The binder covers a patch of strands and neighbouring loops on the HotDog domain of human acetyl-coenzyme A thioesterase, where exposed hydrophobic side chains lie among an arginine and several acidic residues. It is an antibody Fv, made of a heavy and a light variable domain.

Target sequence: APGEVVMSQAIQPAHATARGELSAGQLLKWIDTTACLAAEKHAGVSCVTASVDDIQFEETARVGQVITIKAKVTRAFSTSMEISIKVMVQDMLTGIEKLVSVAFSTFVAKPVG

Starting design: VH: QVQLQESGPGLVKPSETLSLTCTVSGFYIDEYDYHWVRQAPGKGLEWLGVIFRGGGTEYNTPFTSRLTISVDTSKNQFSLKLSSVTAADTAVYYCAREEKRYFAHWGQGTLVTVSS VL: EIVLTQSPDFQSVTPKEKVTITCRASQSIIRYLHWYQQKPDQSPKLLIKHASTLESGIPSRFSGSGSGTDFTLTINSLEAEDAATYYCQQGLDLPFTFGQGTKLEIK

Backbone model:
């Protein structure tokens, strides 16, 4: 979709807990990275995270699965913007994607000059 | 405490433009996002659209060609215009302030009847 | 667009009984599901936000549960004043959508 940034990641053991589940910290890092790219693409300048306004989890991803993170600007303000982030997990046996996490975050464009 | 109040004509002729205003008190309008929702007599709630702080808008798909939502920050008001109305547009129209993707604050609603 | 289907459409209930109303989403909305009460000639009143969080000022007999696609509003000891129509609303994606409503009457 126009204005959307998409990142895909194969989940490796280094990304996971001892139980093979994607760590929350790693997921949050990928969410923020993807969101920042969407904010900077929209603003045309460097942006910083001002807040994570909400995040909800439905289920955990595991080593061997692929996640896809989609981020886009959903609300634009003077120097700030809301980014919506959806995290999908693909079931490799069926090819079906499932929505497993959603986040909303606010980014602020840094002044040029 | 925030209060919202709808105002406008209660009767509109077919093919004309329905025009409503929501007056916001207790908070500055440019600090929140505001929505219009309607309810035809005896029917459920239908989301019409939103005006975001900063002035951007989004409209429900059936209304994209007929609906305009605008804001007047000097009067702390936002407005709805729905063109080319028919009897199907007869409804109670509510304005509402969005919190975190839900509506805790609603106006009292105003009935608009589309009739000759 | 995300469709919300409530069940039942109508229920006649004896005071002090437990009432359960369900809302099913056409796709996962995680926990972005909200419940409203609407009495005749009144605007909707928020009861439950984000599936299970009780709005300030709402009696504790109201509760909500669920995530993903299946959600439940529960009234644990129905009072006469609870006669109303109840709506669920999803707040994940625009357009925001509402269930068709559940009308609750007191026997």
């Amino acid at each position: 979709a126009p204005g959307e940034v998409v990142m895909s990641q194969a989940i490796q053991p280094a990304h996971a807990t001892a139980r093979g589940e994607l760590s929350a910290g790693q997921l949050l890092k990928w969410i923020d990275t993807t969101a920042c790219l969407a904010a900077e693409k929209h603003a045309g300048v460097s942006c910083v995270t001002a807040s994570v306004d909400d995040i909800q989890f439905e289920e955990t991803a595991r080593v061997g699965q692929v996640i896809t993170i989609k981020a886009k600007v959903t609300r634009a303000f003077s120097t700030s913007m809301e980014i919506s982030i959806k995290v999908m997990v693909q079931d490799m046996l069926t090819g079906i994607e499932k929505l497993v996490s959603v986040a909303f975050s606010t980014f602020v464009a840094k002044p040029v000059g | 405490q925030v209060q919202l109040q709808e105002s406008g004509p209660g009767l509109v002729k077919p093919s004309e433009t329905l025009s409503l205003t929501c007056t916001v008190s207790g908070f500055y309008i440019d600090e929140y996002d505001y929505h219009w929702v309607r309810q035809a007599p005896g029917k459920g709630l239908e989301w019409l659209g939103v005006i975001f702080r900063g002035g951007g808008t989004e409209y429900n798909t059936p209304f994209t060609s007929r609906l305009t939502i605008s804001v007047d920050t000097s009067k702390n008001q936002f407005s709805l215009k729905l063109s080319s109305v028919t009897a199907a547009d007869t409804a109670v129209y509510y304005c509402a302030r969005e919190e975190k993707r839900y509506f805790a604050h609603w106006g009292q609603g105003t009935l608009v009847t589309v009739s000759s | 667009e995300i469709v919300l289907t409530q069940s039942p459409d109508f229920q006649s209930v004896t005071p002090k009984e437990k009432v359960t109303i369900t809302c099913r989403a056409s796709q996962s909305i995680i926990r972005y599901l909200h419940w409203y009460q609407q009495k005749p000639d009144q605007s909707p009143k928020l009861l439950i936000k984000h599936a299970s969080t009780l709005e300030s000022g709402i009696p504790s007999r109201f509760s909500g549960s669920g995530s993903g696609t299946d959600f439940t509003l529960t009234i644990n000891s129905l009072e006469a004043e609870d006669a109303a129509t109840y709506y669920c609303q999803q707040g994940l994606d625009l357009p925001f959508t509402f269930g068709q409503g559940t009308k609750l009457e007191i026997k």

Every structure here is computed, and every binding outcome is inferred from those structures rather than measured. Numbering runs sequentially along each chain and follows no antibody scheme. Binder residues are marked heavy or light, and all others belong to the target. Each round modifies the best design so far, called the current lead, which at first is the starting design.

With tryptophan in place of heavy Glu98, in CDR-H3, does the binder gain or lose affinity?

Result: It loses a great deal of predicted affinity. The glutamate forms a salt bridge with target Arg75, whereas the variant cannot be placed reliably on the target. A bulky, neutral ring probably makes a poor partner for that positive charge.

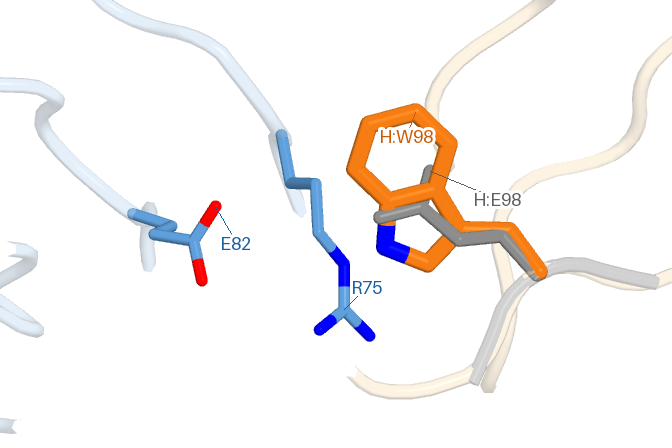
Tryptophan in place of heavy Glu98 near target Arg75 and Glu82, with the old binder laid onto the new pose, the old side chain gray, the new one orange and target residues blue. Here and below, any dashes link polar atoms that lie close in one sampled model; the text goes by what most predictions agree on, which may be fewer bonds.

In what direction, if any, does binding move with glutamine in place of both light Ile30 and light Asp93?

Result: Steeply downward, by prediction. The isoleucine, in CDR-L1, rests against target Gln56, Glu58, Leu99 and Val102, while the aspartate, in CDR-L3, pairs with Lys86. The variant has no dependable binding arrangement. Hydrophobic surface and a charge disappear together, so neither can be singled out.

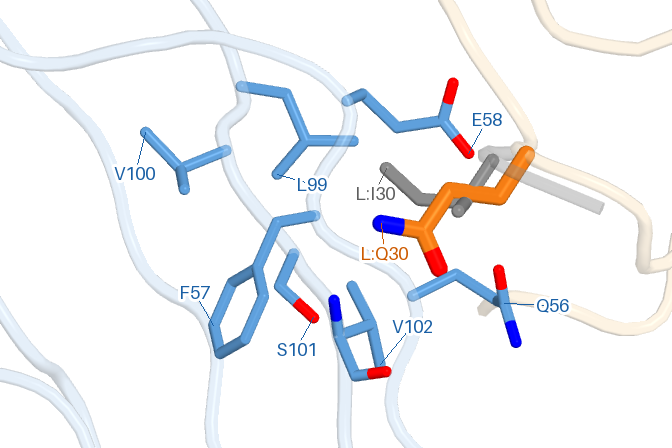
Glutamine in place of light Ile30, beside target Gln56, Glu58, Leu99 and Val102.

Do phenylalanine in place of heavy Asp33 and valine in place of light Ile30 make a better binder?

Result: No, a far worse one is predicted, with no trustworthy pose. The aspartate, in CDR-H1, supplies another salt bridge to target Arg75, which phenylalanine cannot form, and valine shortens a packing side chain. Either or both may be responsible.

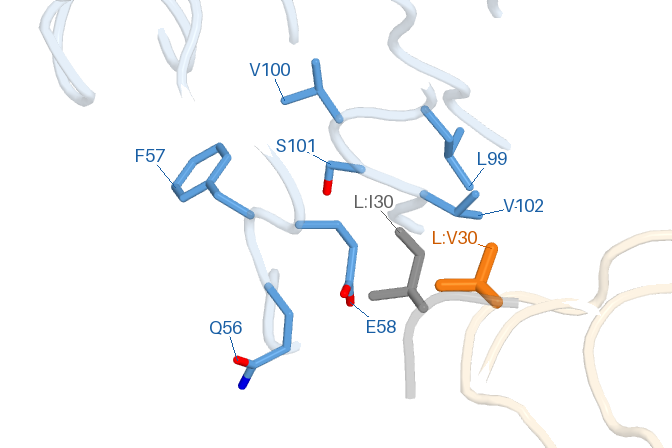
Valine in place of light Ile30, facing target Gln56 to Glu58 and Leu99 to Val102.

With glutamate in place of heavy Asp33, does binding drop?

Result: No, predicted binding holds about steady. The longer acid keeps the salt bridge to target Arg75, suggesting that charge matters more here than exact reach. The current lead retains aspartate.

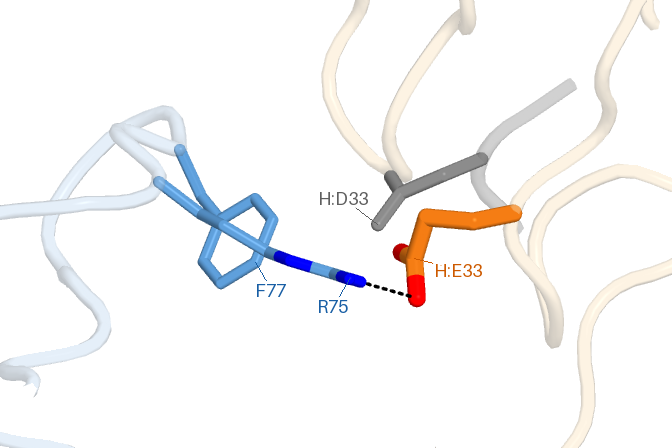
Glutamate in place of heavy Asp33, near target Arg75 and Phe77.

Is affinity gained or lost when valine in place of light Ile30 is the only substitution?

Result: It is lost, according to the prediction. Valine still touches target Leu99 and Val102 but no longer reaches Gln56 or Glu58, and the pose shifts. Target Asp54 trades light Tyr32 for a salt bridge with heavy Lys100, and heavy Arg53 leaves Phe77. Although light Arg31 gains contacts with Gln56 and Glu58, removing one carbon seems enough to unsettle the fit.

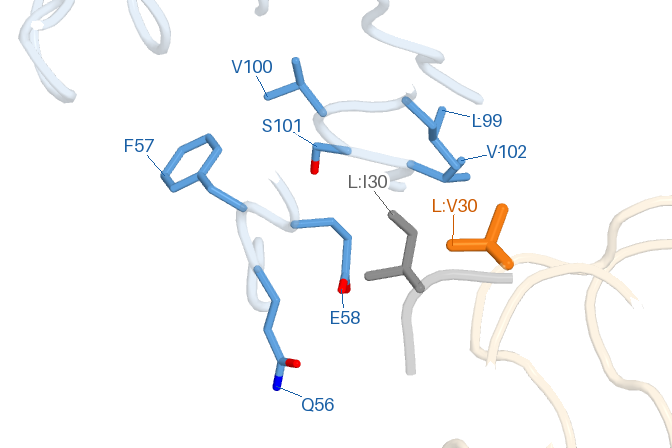
Valine in place of light Ile30, with target Gln56, Glu58, Leu99 and Val102.

Which way, if any, does glycine in place of light Ile30 move binding?

Result: Far downward in the prediction, and the pose becomes uncertain. Glycine offers no side chain to cover target Leu99 and Val102 as isoleucine does, and it may also loosen the loop.

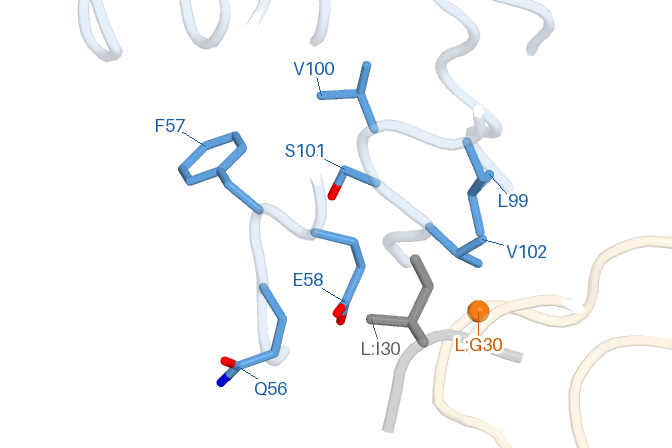
Glycine in place of light Ile30, opposite target Gln56, Glu58, Leu99 and Val102.

Is the binder better with leucine in place of heavy Phe52 and valine in place of light Ile30?

Result: No, it is expected to be much worse. The phenylalanine, in CDR-H2, lies against target Arg75, and the variant finds no convincing fit. Valine alone costs less, which suggests that leucine adds to the damage.

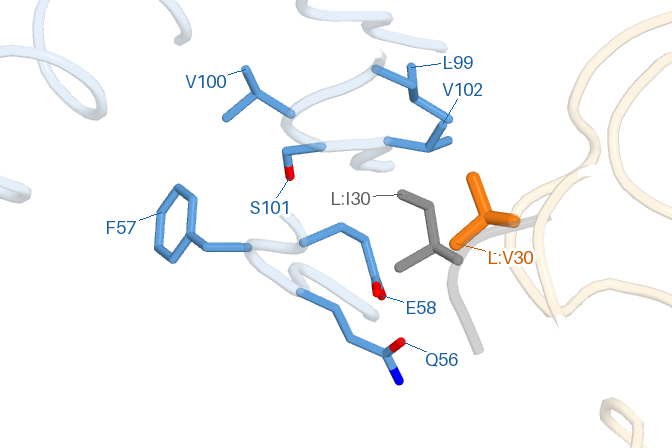
Valine in place of light Ile30, near target Gln56, Phe57, Glu58 and Val102.

Does binding fall with leucine in place of light Tyr32, in CDR-L1?

Result: Yes, modelled binding falls. Tyrosine hydrogen-bonds to target Asp54 and lies against it, Gln56, Val102 and Phe104. Leucine keeps only Gln56 and Phe104. Heavy Lys100 gains contacts, including a salt bridge to Asp53, but these apparently cannot make up for the broad ring and its hydroxyl.

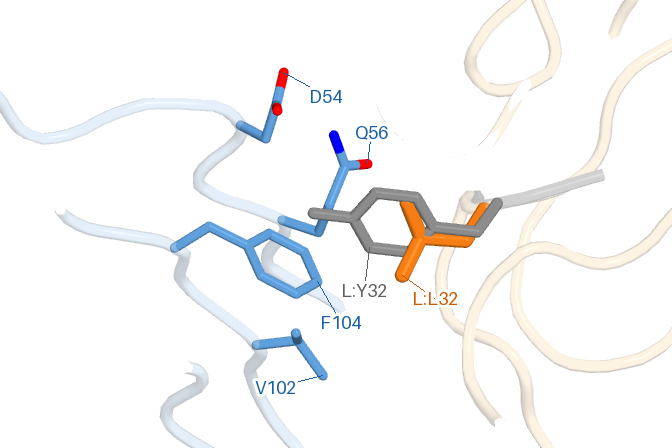
Leucine in place of light Tyr32, among target Asp54, Gln56, Val102 and Phe104.

Does leucine in place of heavy Phe52, by itself, gain or lose affinity?

Result: It loses heavily in computed affinity, leaving no reliable pose. A flat aromatic ring can lie along an arginine's charged group, and branched leucine probably cannot give target Arg75 the same support.

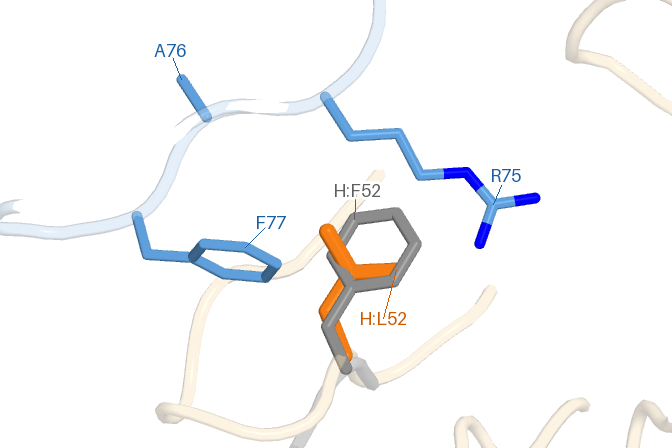
Leucine in place of heavy Phe52 near target Arg75, Ala76 and Phe77, with the old binder laid onto the new pose.

Where does binding go with asparagine in place of heavy Arg101 and isoleucine in place of light Leu92?

Result: Sharply downward, by prediction. The arginine, in CDR-H3, sits near the like charge of target Arg75, yet it forms a salt bridge with Glu82 and leans on Phe104. The leucine, in CDR-L3, touches Val102. The variant's contacts are too uncertain to read, and neither substitution is isolated.

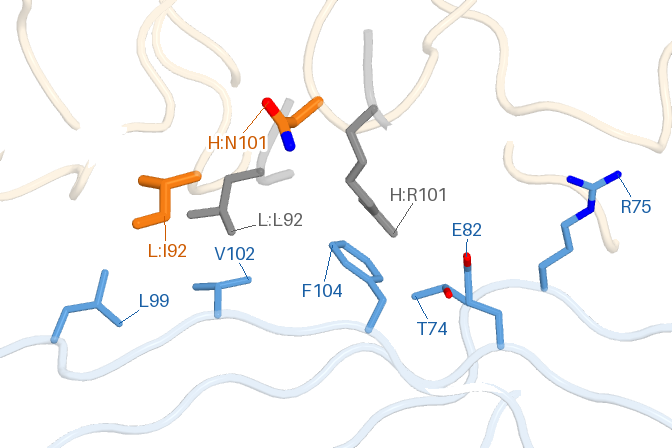
Isoleucine in place of light Leu92 and asparagine in place of heavy Arg101, with target Arg75, Glu82, Val102 and Phe104.

Does threonine in place of light Arg31, in CDR-L1, improve the binder?

Result: No, it is predicted to be far worse, with no settled pose. The arginine hydrogen-bonds to target Gln56 through its backbone, which threonine could also do, so that contact does not explain the loss.

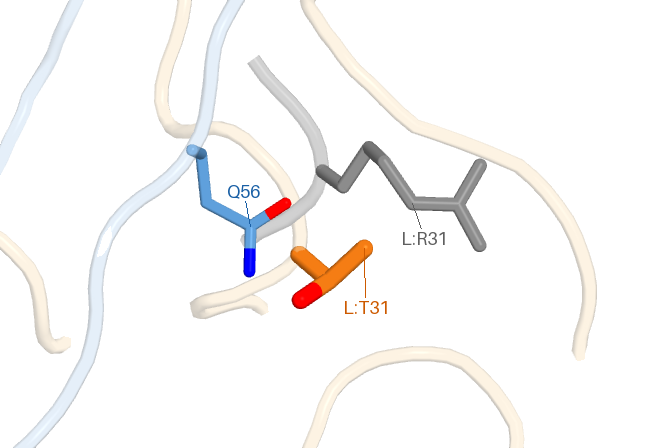
Threonine in place of light Arg31, beside target Gln56.

With threonine in place of light Tyr32, does binding weaken?

Result: Yes, predicted binding weakens. Threonine makes a backbone hydrogen bond to target Gln56 but gives up tyrosine's contacts with Asp54, Val102 and Phe104. Like leucine, it seems too small to span this patch.

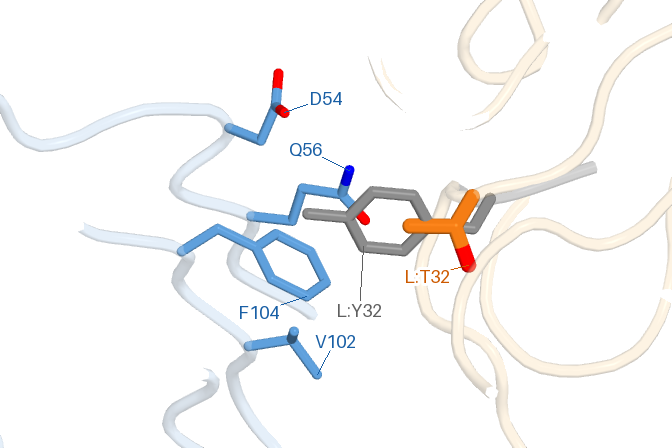
Threonine in place of light Tyr32, near target Asp54, Gln56, Val102 and Phe104.

Does methionine in place of heavy Gly54, in CDR-H2, bring a gain or a loss of affinity?

Result: A large predicted loss. The glycine has no consistent target contact and the variant has no credible pose, so contacts offer no explanation. The loop may need a backbone shape that glycine adopts most easily.

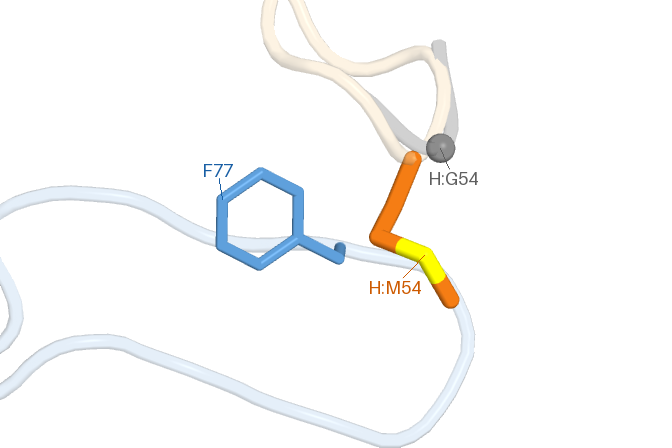
Methionine in place of heavy Gly54 near target Phe77, with the old binder laid onto the new pose.

In what direction, if any, does phenylalanine in place of light Ile30 move binding?

Result: Upward in the prediction, and this variant becomes the current lead. The ring keeps isoleucine's partners and adds target Phe57, Val100 and Ser101, although light Tyr32 stops packing against Asp54 and Val102. Together with the losses for valine and glycine, this suggests a site that rewards more hydrophobic surface.

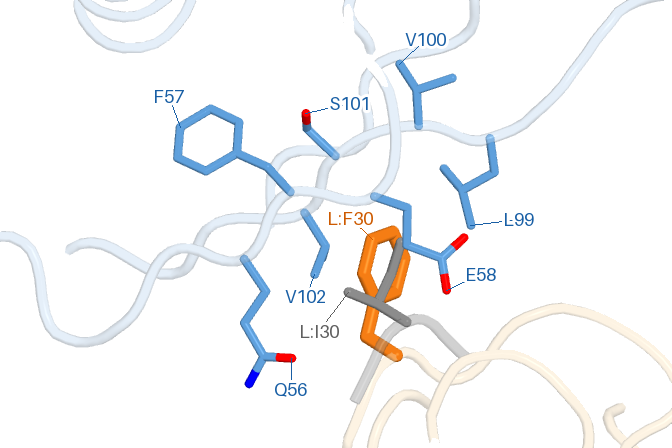
Phenylalanine in place of light Ile30, with target Gln56 to Glu58 and Leu99 to Val102.

Do tyrosine in place of heavy Phe52 and glutamate in place of light Leu94 make a better binder?

Result: No, it is predicted to be about the same, and neither is kept. Glutamate gives a previously unengaged CDR-L3 position a salt bridge to target Arg75. Tyrosine stays against Arg75 but lacks the Phe77 contact that phenylalanine has in the current lead. Elsewhere, heavy Gly54 bonds backbone to backbone with Ala76, and light Arg31 meets Gln56. Gains and losses may cancel.

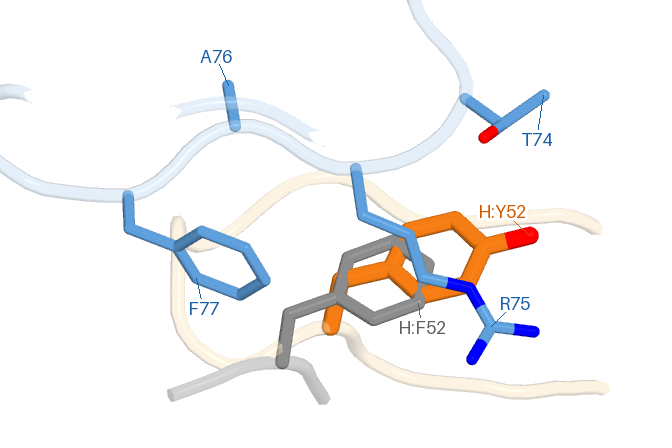
Tyrosine in place of heavy Phe52, alongside target Thr74 to Phe77.

Does binding drop with only glutamate in place of light Leu94?

Result: Yes, computed binding drops. The new salt bridge to target Arg75 forms, as does one between heavy Lys100 and Asp53. However, heavy Arg53 leaves Phe77, light Phe30 leaves Gln56, and light Ser28 loses its hydrogen bond to Glu58. In this setting the charge pair seems to come at the expense of the wider fit.

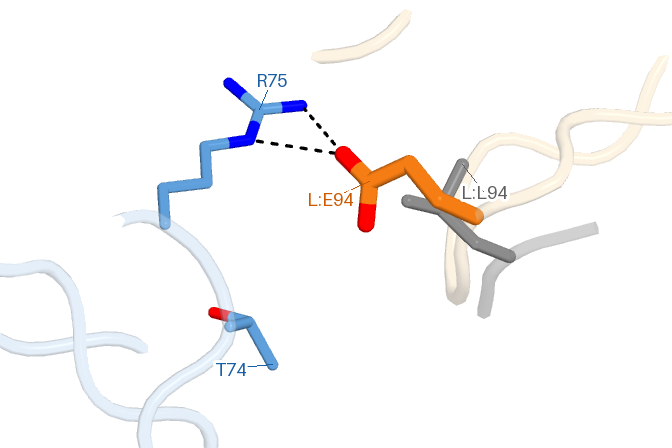
Glutamate in place of light Leu94, near target Thr74 and Arg75.

With asparagine in place of heavy Gly56 and lysine in place of heavy Glu58, is affinity gained or lost?

Result: Predicted affinity is gained, and both CDR-H2 substitutions join the current lead. Neither original residue holds a lasting contact, nor does the lysine, but asparagine hydrogen-bonds to the backbone of target Ala76. Light Tyr32 now rests on Val102 and bonds to its backbone, and light Arg31 swaps its backbone bond to Gln56 for packing. Light Ser28 releases target Glu58, and light Phe30 leaves Val100. The asparagine's bond plausibly helps, but the charge reversal may also contribute.

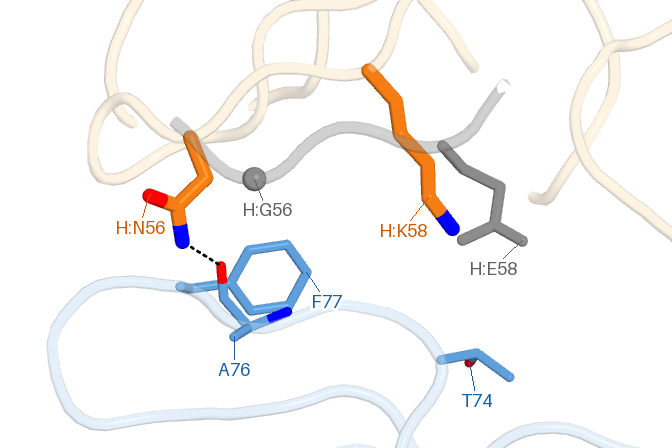
Asparagine in place of heavy Gly56 and lysine in place of heavy Glu58, with target Thr74, Ala76 and Phe77.

Which way, if any, does leucine in place of heavy Gly54 take binding?

Result: A long way downward, by prediction. The glycine only grazes target Ser78, yet with leucine the binder's placement becomes unreliable. As with methionine, a large side chain may strain or crowd the loop.

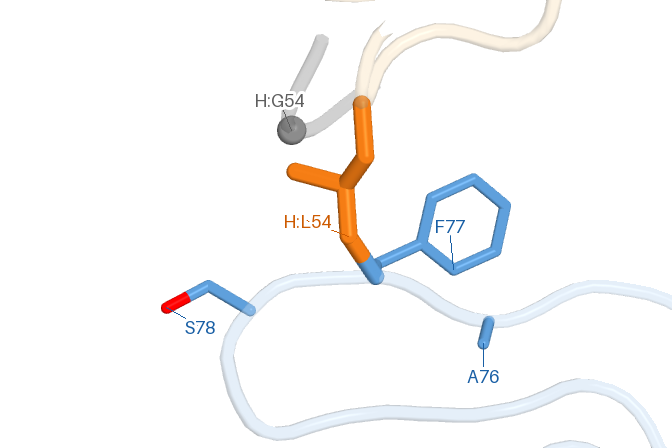
Leucine in place of heavy Gly54, near target Ala76, Phe77 and Ser78.

Does glutamate in place of light Leu94 improve the current lead, now that CDR-H2 has changed?

Result: Yes, predicted binding improves, and the substitution is kept. Where leucine makes no stable contact, glutamate again pairs with target Arg75. This time no contacts are lost elsewhere, and heavy Lys58 gains a hydrogen bond to the backbone of Thr74. The altered heavy loop appears to let the salt bridge form without disturbing the rest.

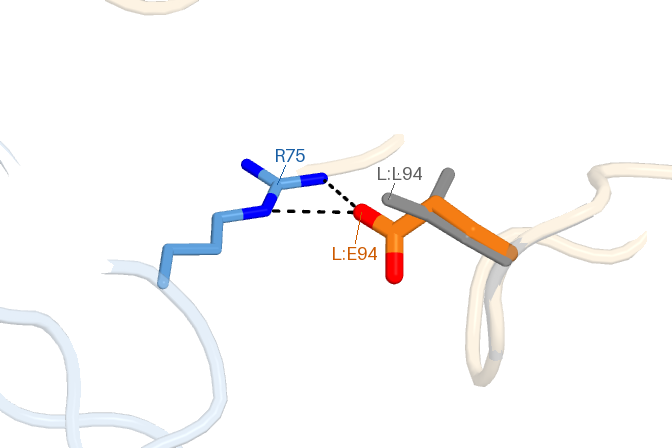
Glutamate in place of light Leu94, beside target Arg75.

The best design overall carries light Phe30, light Glu94, heavy Asn56 and heavy Lys58. It is predicted to bind far better than the starting design, with a confidently modelled interface.

Final design: VH: QVQLQESGPGLVKPSETLSLTCTVSGFYIDEYDYHWVRQAPGKGLEWLGVIFRGGNTKYNTPFTSRLTISVDTSKNQFSLKLSSVTAADTAVYYCAREEKRYFAHWGQGTLVTVSS VL: EIVLTQSPDFQSVTPKEKVTITCRASQSIFRYLHWYQQKPDQSPKLLIKHASTLESGIPSRFSGSGSGTDFTLTINSLEAEDAATYYCQQGLDEPFTFGQGTKLEIK

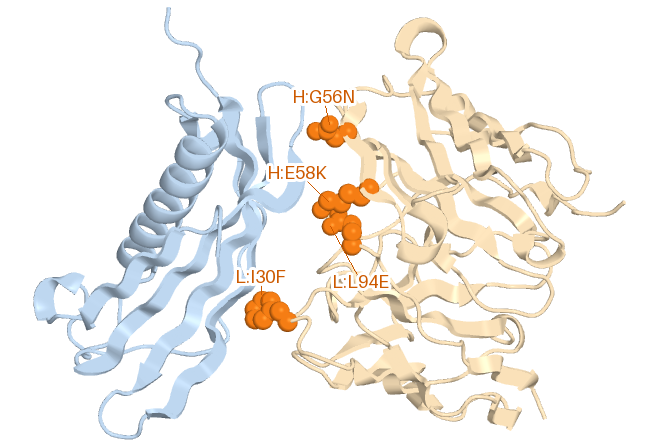
The whole final complex, with the target pale blue, the binder pale orange and the side chains that differ from the start as orange spheres.

What does this target want from a binder?

Around target Arg75, the predictions favor acids and an aromatic ring: aspartate or glutamate at heavy 33, glutamate at heavy 98, and phenylalanine at heavy 52. A further glutamate at light 94 helps only once heavy Asn56 and heavy Lys58 are present, and in the final design those polar side chains bond to the target backbone at Ala76 and Thr74.

Over target Leu99, Val102 and Phe104, they favor broad aromatic side chains, namely phenylalanine at light 30 and tyrosine at light 32. Light Arg31 and heavy Arg101, which end up paired with target Glu58 and Glu82 respectively, look worth keeping, although the heavy arginine is never varied alone.

The predictions argue against shrinking light 30 or 32, trading the ring at heavy 52 for leucine, replacing the acids around Arg75 with bulky neutral residues, and putting a large side chain at heavy Gly54. They also caution against judging a salt bridge in isolation, since the same one can lower or raise expected affinity depending on the residues around it.